Engineer: The target is 2-amino-4-hydroxy-6-hydroxymethyldihydropteridine pyrophosphokinase from Gammaproteobacteria.

Target sequence: MTEVVIGMGSNIDPERNVRAALDRLAQRFGTLDVSPIYTCPAVGFSGADFVNLVVAFNSDEPIESVQNGLREIEAAGGRNRAARDGSRTLDLDMLLFGDAVFDNGDIRVPRADILDYAFVLRPLADMWPDARHPTDGRTYRELWHAFDRPGQPLTEISLDY

Starting minibinder: MKLTPEELKKKYAEIFPRAFYQLRKEAREDPDFDLEEYLEENFDDEVLIGMNYYVRNYLQESEEFLKAIKEVLKKHKKRRKKQ

Analyst: All structures and changes in binding here are computational predictions, not laboratory measurements.

Engineer: What does A13R+Q22N+K25H do to the binder?

Analyst: It underperforms in silico by a wide margin. In the binder's first helix, K25 forms salt bridges with the target's E74, D91 and D93. Histidine, shorter and mostly neutral, still hydrogen-bonds to D93 but gives up those bridges. N22 keeps the glutamine's contacts, and R13 settles against target P150 and G151. The lost charge is a plausible cause, though no edit is isolated.

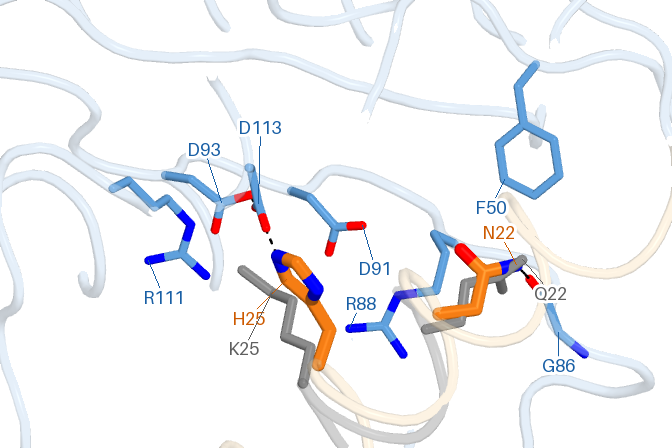
K25H and Q22N near target G86, R88, D91 and D93, with old side chains gray, new ones orange and target residues blue. Only one of the repeated predictions is pictured each time, with dashes for its possible hydrogen bonds; the discussion ignores those that don't recur across predictions.

Engineer: And A13E+I15M+R18Q+Q22F?

Analyst: This variant underperforms the parent sequence in silico. Binder Q18 preserves the arginine's contacts with target F50, F119 and N52, while M15 shifts from target G44 to V43 and E13 only grazes the surface. Phenylalanine at 22 loses target F50 and cannot make the glutamine's hydrogen bond to the G86 backbone. Any of these could contribute.

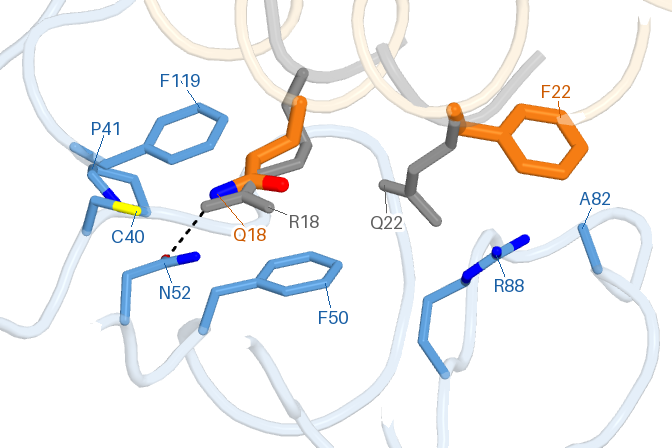
R18Q and Q22F near target F50, N52, R88 and F119.

Engineer: How does R18Q+K25R+E29D fare?

Analyst: It underperforms badly in silico. Binder Q18 and R25 keep the main contacts of the residues they replace. E29, later in the same helix, forms a salt bridge with target R79, whereas the shorter aspartate makes no lasting contact. Lost reach may matter, as may the charge removed at 18.

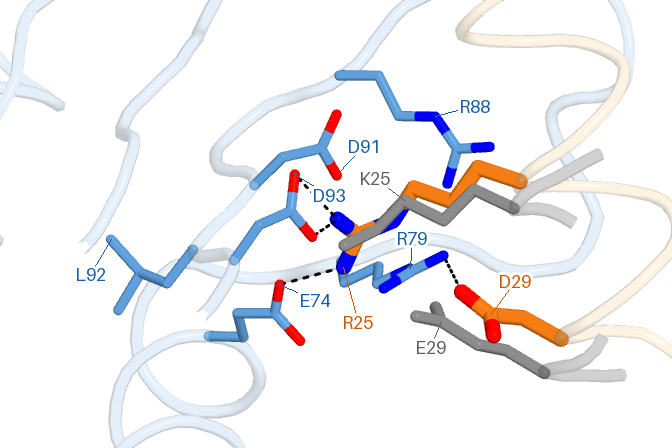
K25R and E29D near target E74, R79, D91 and D93.

Engineer: What about A13E alone?

Analyst: In silico, it falls far below the parent sequence. Alanine only brushes the target's G151, while glutamate rests against P150. Elsewhere, binder E14 loses target P153, and binder K25 loses its salt bridge to D91. The larger side chain may nudge the helix, but the contacts hardly explain so large a drop.

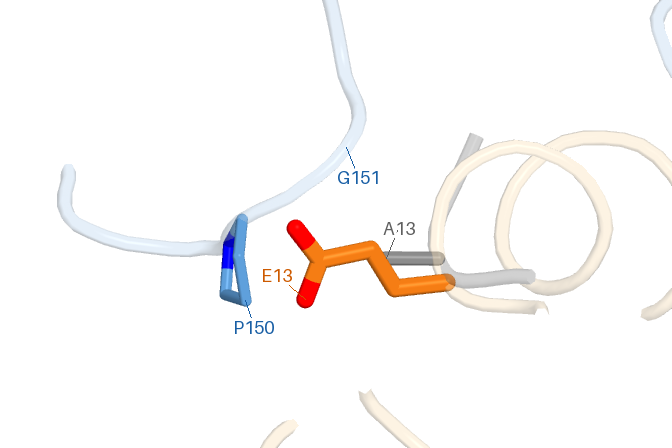
A13E beside target P150 and G151.

Engineer: What happens with F33G?

Analyst: The variant underperforms heavily in silico. F33 sits in the loop after the binder's first helix and lies against target A82. With glycine there, the binder cannot be placed reliably. Removing the ring and loosening the backbone could cost both that contact and the loop's shape.

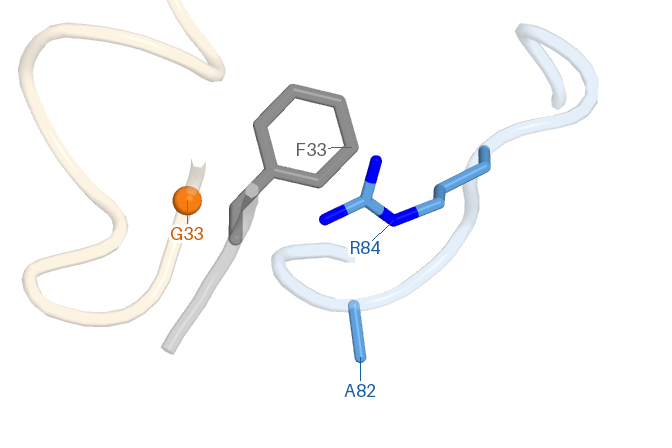
F33G near target A82 and R84.

Engineer: And Q22F+R24M+F33M+Y38R?

Analyst: It underperforms by a large margin in silico. In the parent sequence, Q22 and the second helix's Y38 hydrogen-bond to the target backbone at G86 and R84, R24 pairs with target D113, and F33 touches A82. The variant has no dependable bound arrangement, so new contacts cannot be read or the loss assigned to one edit.

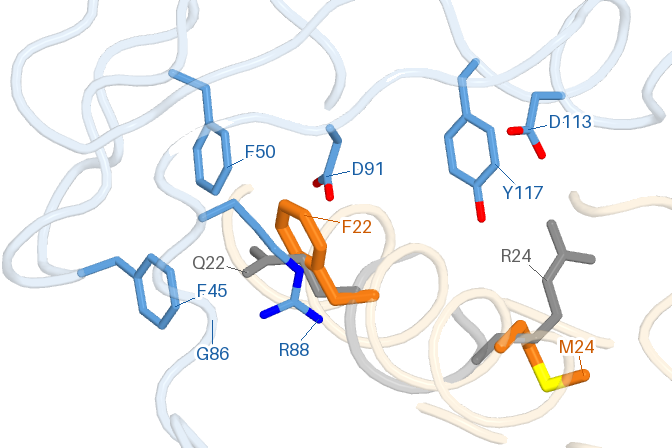
Q22F and R24M near target F50, G86, R88 and D113.

Engineer: What does Q60T give?

Analyst: A design that underperforms in silico. Position 60 lies in a loop after the binder's third helix. Threonine keeps the glutamine's backbone and side-chain hydrogen bonds to target D116 but no longer reaches A112. That lost packing may be the cost, even though binder R24 gains a salt bridge to D116.

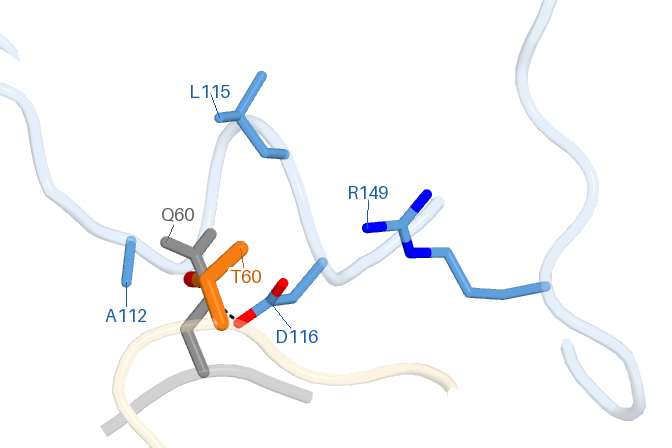
Q60T near target A112, L115 and D116.

Engineer: How about P17Y+R18L+Q60N+E61F?

Analyst: That combination underperforms severely in silico. Originally, binder P17 fits against target Y117 and Q152, R18 hydrogen-bonds to N52, Q60 holds D116, and E61 pairs with R108. Leucine and phenylalanine cannot supply the polar interactions at 18 and 61, and tyrosine may crowd the proline's space. With no trustworthy placement of the variant, these remain guesses.

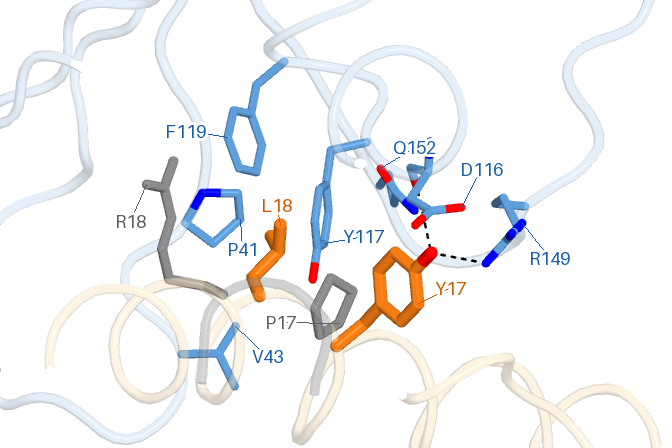
R18L and P17Y near target Y117, F119 and Q152.

Engineer: And P17T+A19D+Y54F+E61F?

Analyst: In silico it underperforms greatly, and its position on the target is again uncertain. Binder Y54, in the third helix, hydrogen-bonds to target Q152 and the P150 backbone, and phenylalanine lacks the hydroxyl for that. The variant also replaces P17, removes E61's charge and puts an acid at the previously unengaged position 19. Their effects cannot be separated.

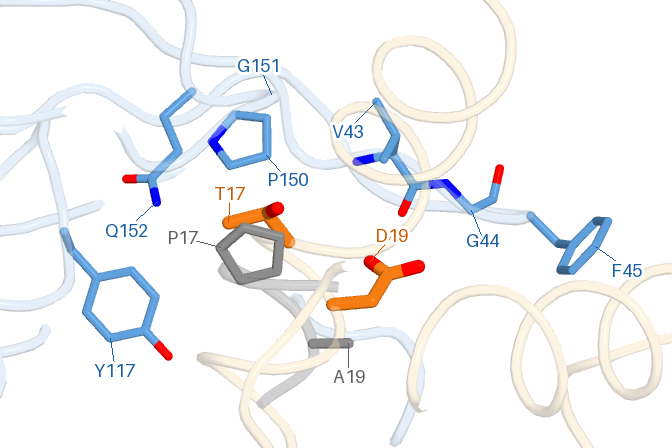
P17T and A19D near target F45, Y117 and Q152.

Engineer: What comes of A13E+A19I+Q60T?

Analyst: It outperforms in silico and becomes the parent sequence. Binder A19 has no stable partner, but isoleucine reaches the target's F45, a natural match between hydrophobic side chains. Binder I15 also picks up F45. E13 only skims P150 and G151, while T60 keeps its bonds to D116 and trades A112 for L115. Since A13E and Q60T each underperform alone, A19I is the likely contributor, although the edits may depend on one another.

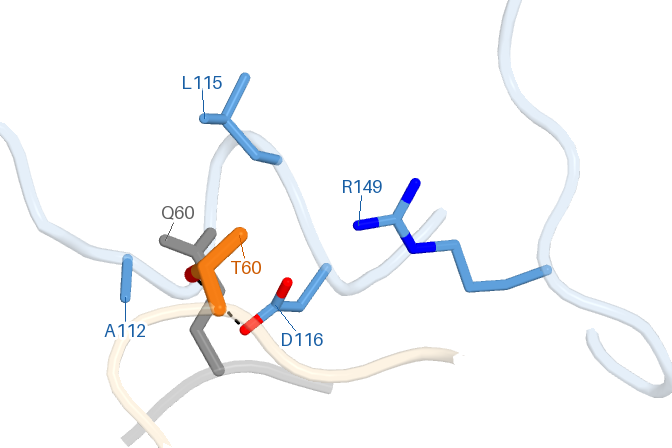
Q60T, as part of this combination, near target A112, L115 and D116.

Engineer: From there, what does R18F+R28Y+Y58F do?

Analyst: Against the new parent sequence, it underperforms in silico. Binder R18 lies along target C40, F45, F50 and F119 and hydrogen-bonds to N52. Phenylalanine retains only F45 and F50, suggesting that this aromatic pocket also favors reach and a polar tip. Binder Y28 keeps target R108 and adds R111, and F58 preserves the tyrosine's contacts with R149 and P150. Position 18 is the main suspect, without being isolated.

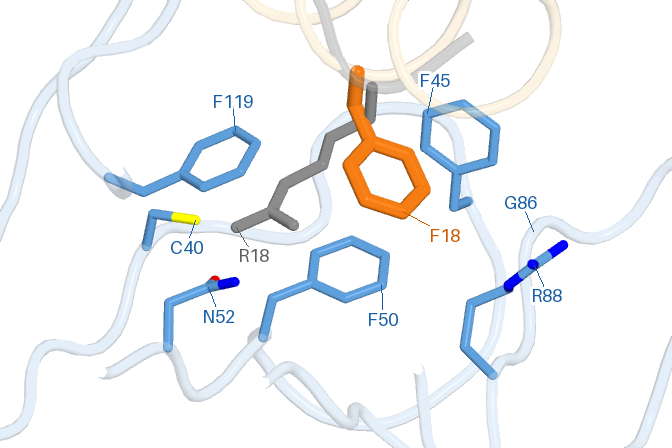
R18F among target C40, F45, F50, N52 and F119.

Engineer: And K9M+I15M+A27L+V55A?

Analyst: This one outperforms in silico, so all its edits carry forward. Binder K9 makes no steady contact, whereas methionine packs against target P150, whose ring suits a flexible nonpolar partner. M15 keeps target V43 but lets go of F45, and binder E13 and E14 now meet G151. Positions 27 and 55 stay clear of the target, so any effect there is probably indirect. Credit belongs to the group.

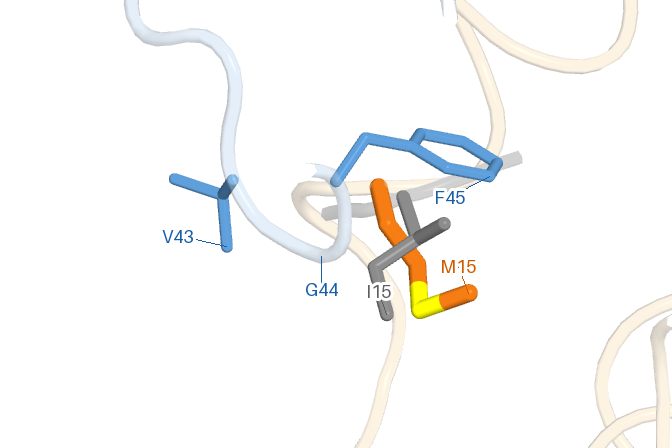
I15M beside target V43, G44 and F45.

Engineer: What about F20L?

Analyst: Leucine outperforms phenylalanine in silico and joins the parent sequence. Both side chains make only glancing contact with target Y117, while nearby binder Q22 gains packing on F45. A smaller hydrophobic residue may let the first helix sit better, but direct contacts do not account for the gain.

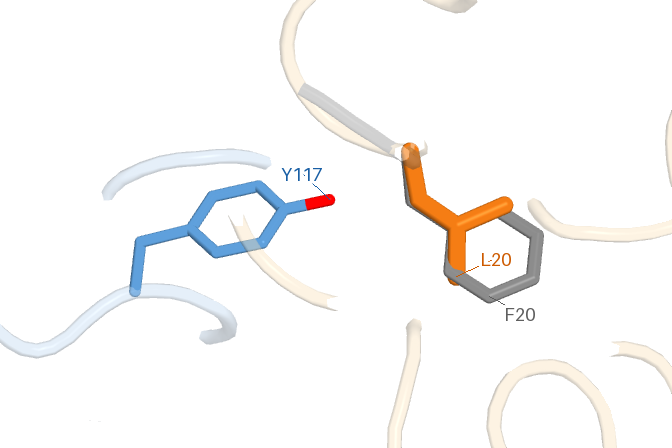
F20L near target Y117.

Engineer: How does Q22I compare?

Analyst: It roughly ties in silico, and the parent sequence keeps glutamine. Isoleucine still lies against target F45 and R88 but loses the contact and backbone hydrogen bond with G86. That bond appears dispensable here, perhaps because nonpolar packing compensates. This also cautions against blaming its loss for the earlier variants containing Q22F.

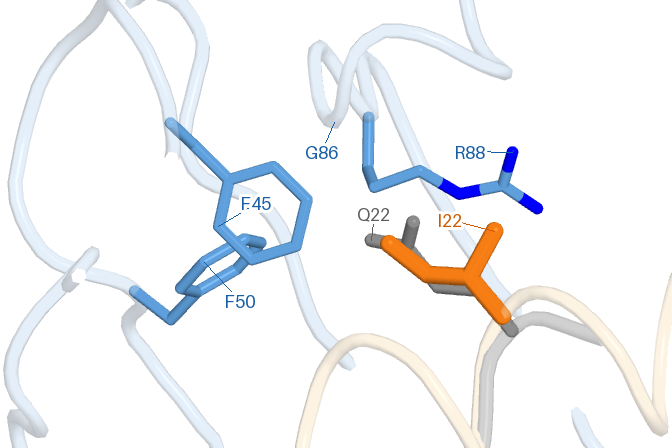
Q22I near target F45, G86 and R88.

Engineer: And E40D?

Analyst: Performance in silico is essentially unchanged, and the edit is not kept. Position 40, in the binder's second helix, has no persistent target contact with either acid. Shortening the side chain while preserving its charge would be expected to matter little there.

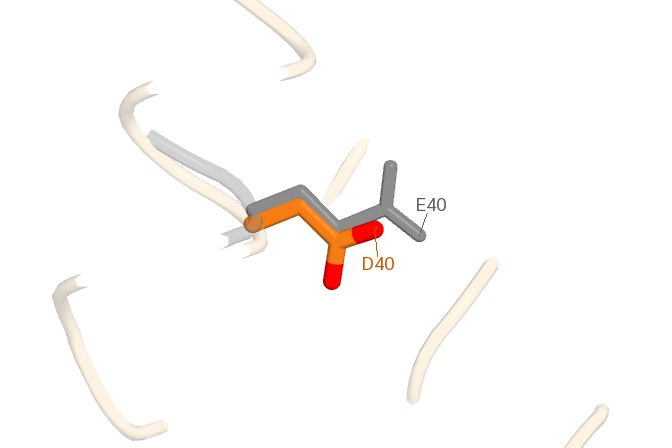
E40D, with no target residue close enough to be drawn.

Engineer: What does Y54H do?

Analyst: It underperforms sharply in silico. The binder's tyrosine packs on target P150 and hydrogen-bonds to its backbone and to Q152. Histidine maintains none of this, and binder R28 also loses its bond to the target's G105 backbone. Histidine can form hydrogen bonds, but it is probably too short to make these.

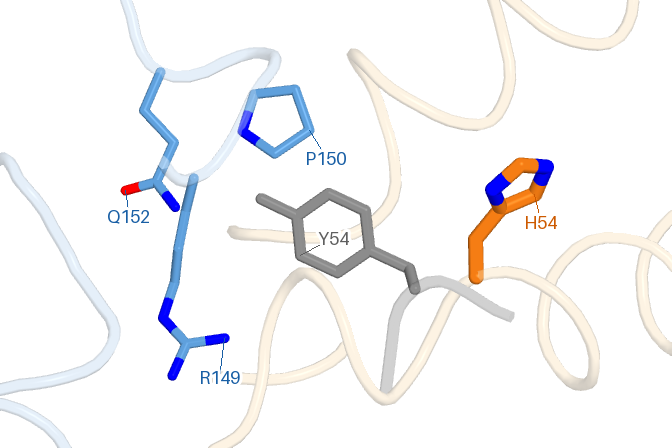
Y54H near target R149, P150 and Q152.

Engineer: Which design comes out best overall?

Analyst: The one carrying K9M+A13E+I15M+A19I+F20L+A27L+V55A+Q60T. It far outperforms the starting design in silico, and its interface is predicted with confidence.

Final sequence: MKLTPEELMKKYEEMFPRILYQLRKELREDPDFDLEEYLEENFDDEVLIGMNYYARNYLTESEEFLKAIKEVLKKHKKRRKKQ

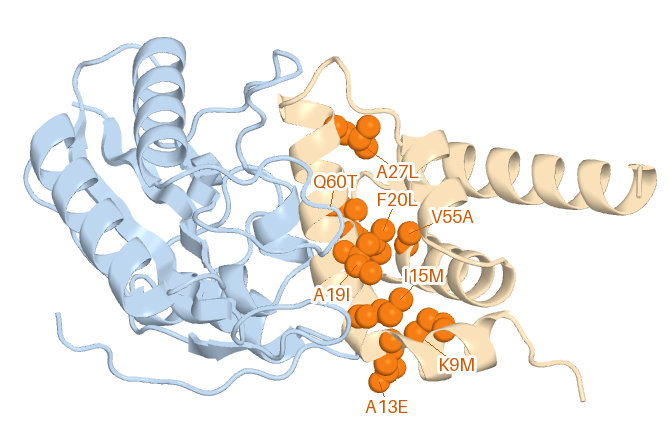
The final complex, with the target pale blue, the binder pale orange and side chains that differ from the start as orange spheres.

Engineer: So what does this target want from a binder?

Analyst: The predictions favor a first helix that combines nonpolar packing with well-placed charges. Binder M9, M15 and I19 cover target P150, V43 and F45, though all arrive in combinations, and leucine is preferred to phenylalanine at 20. P17 fits against target Y117, and R18 crosses the aromatic pocket to N52. Y21, never varied, contacts target Y117, F119 and D93. Binder R24 pairs with target D113 and D116, and K25 with E74 and D93, while binder E26 and E29 meet target R88 and R71.

Further along the binder, the predictions favor tyrosine at 54 for target P150 and Q152, an aromatic residue at 58 against R149, a hydrogen-bonding residue at 60 for D116, and an acid at 61 for R108. Position 22 tolerates isoleucine, and 40 takes either acid.

The clearest things to avoid are histidine at 54 and glycine at 33. Replacing R18 or K25 also looks risky, on evidence from combined edits only. A13E and Q60T underperform separately and are supported only together with A19I.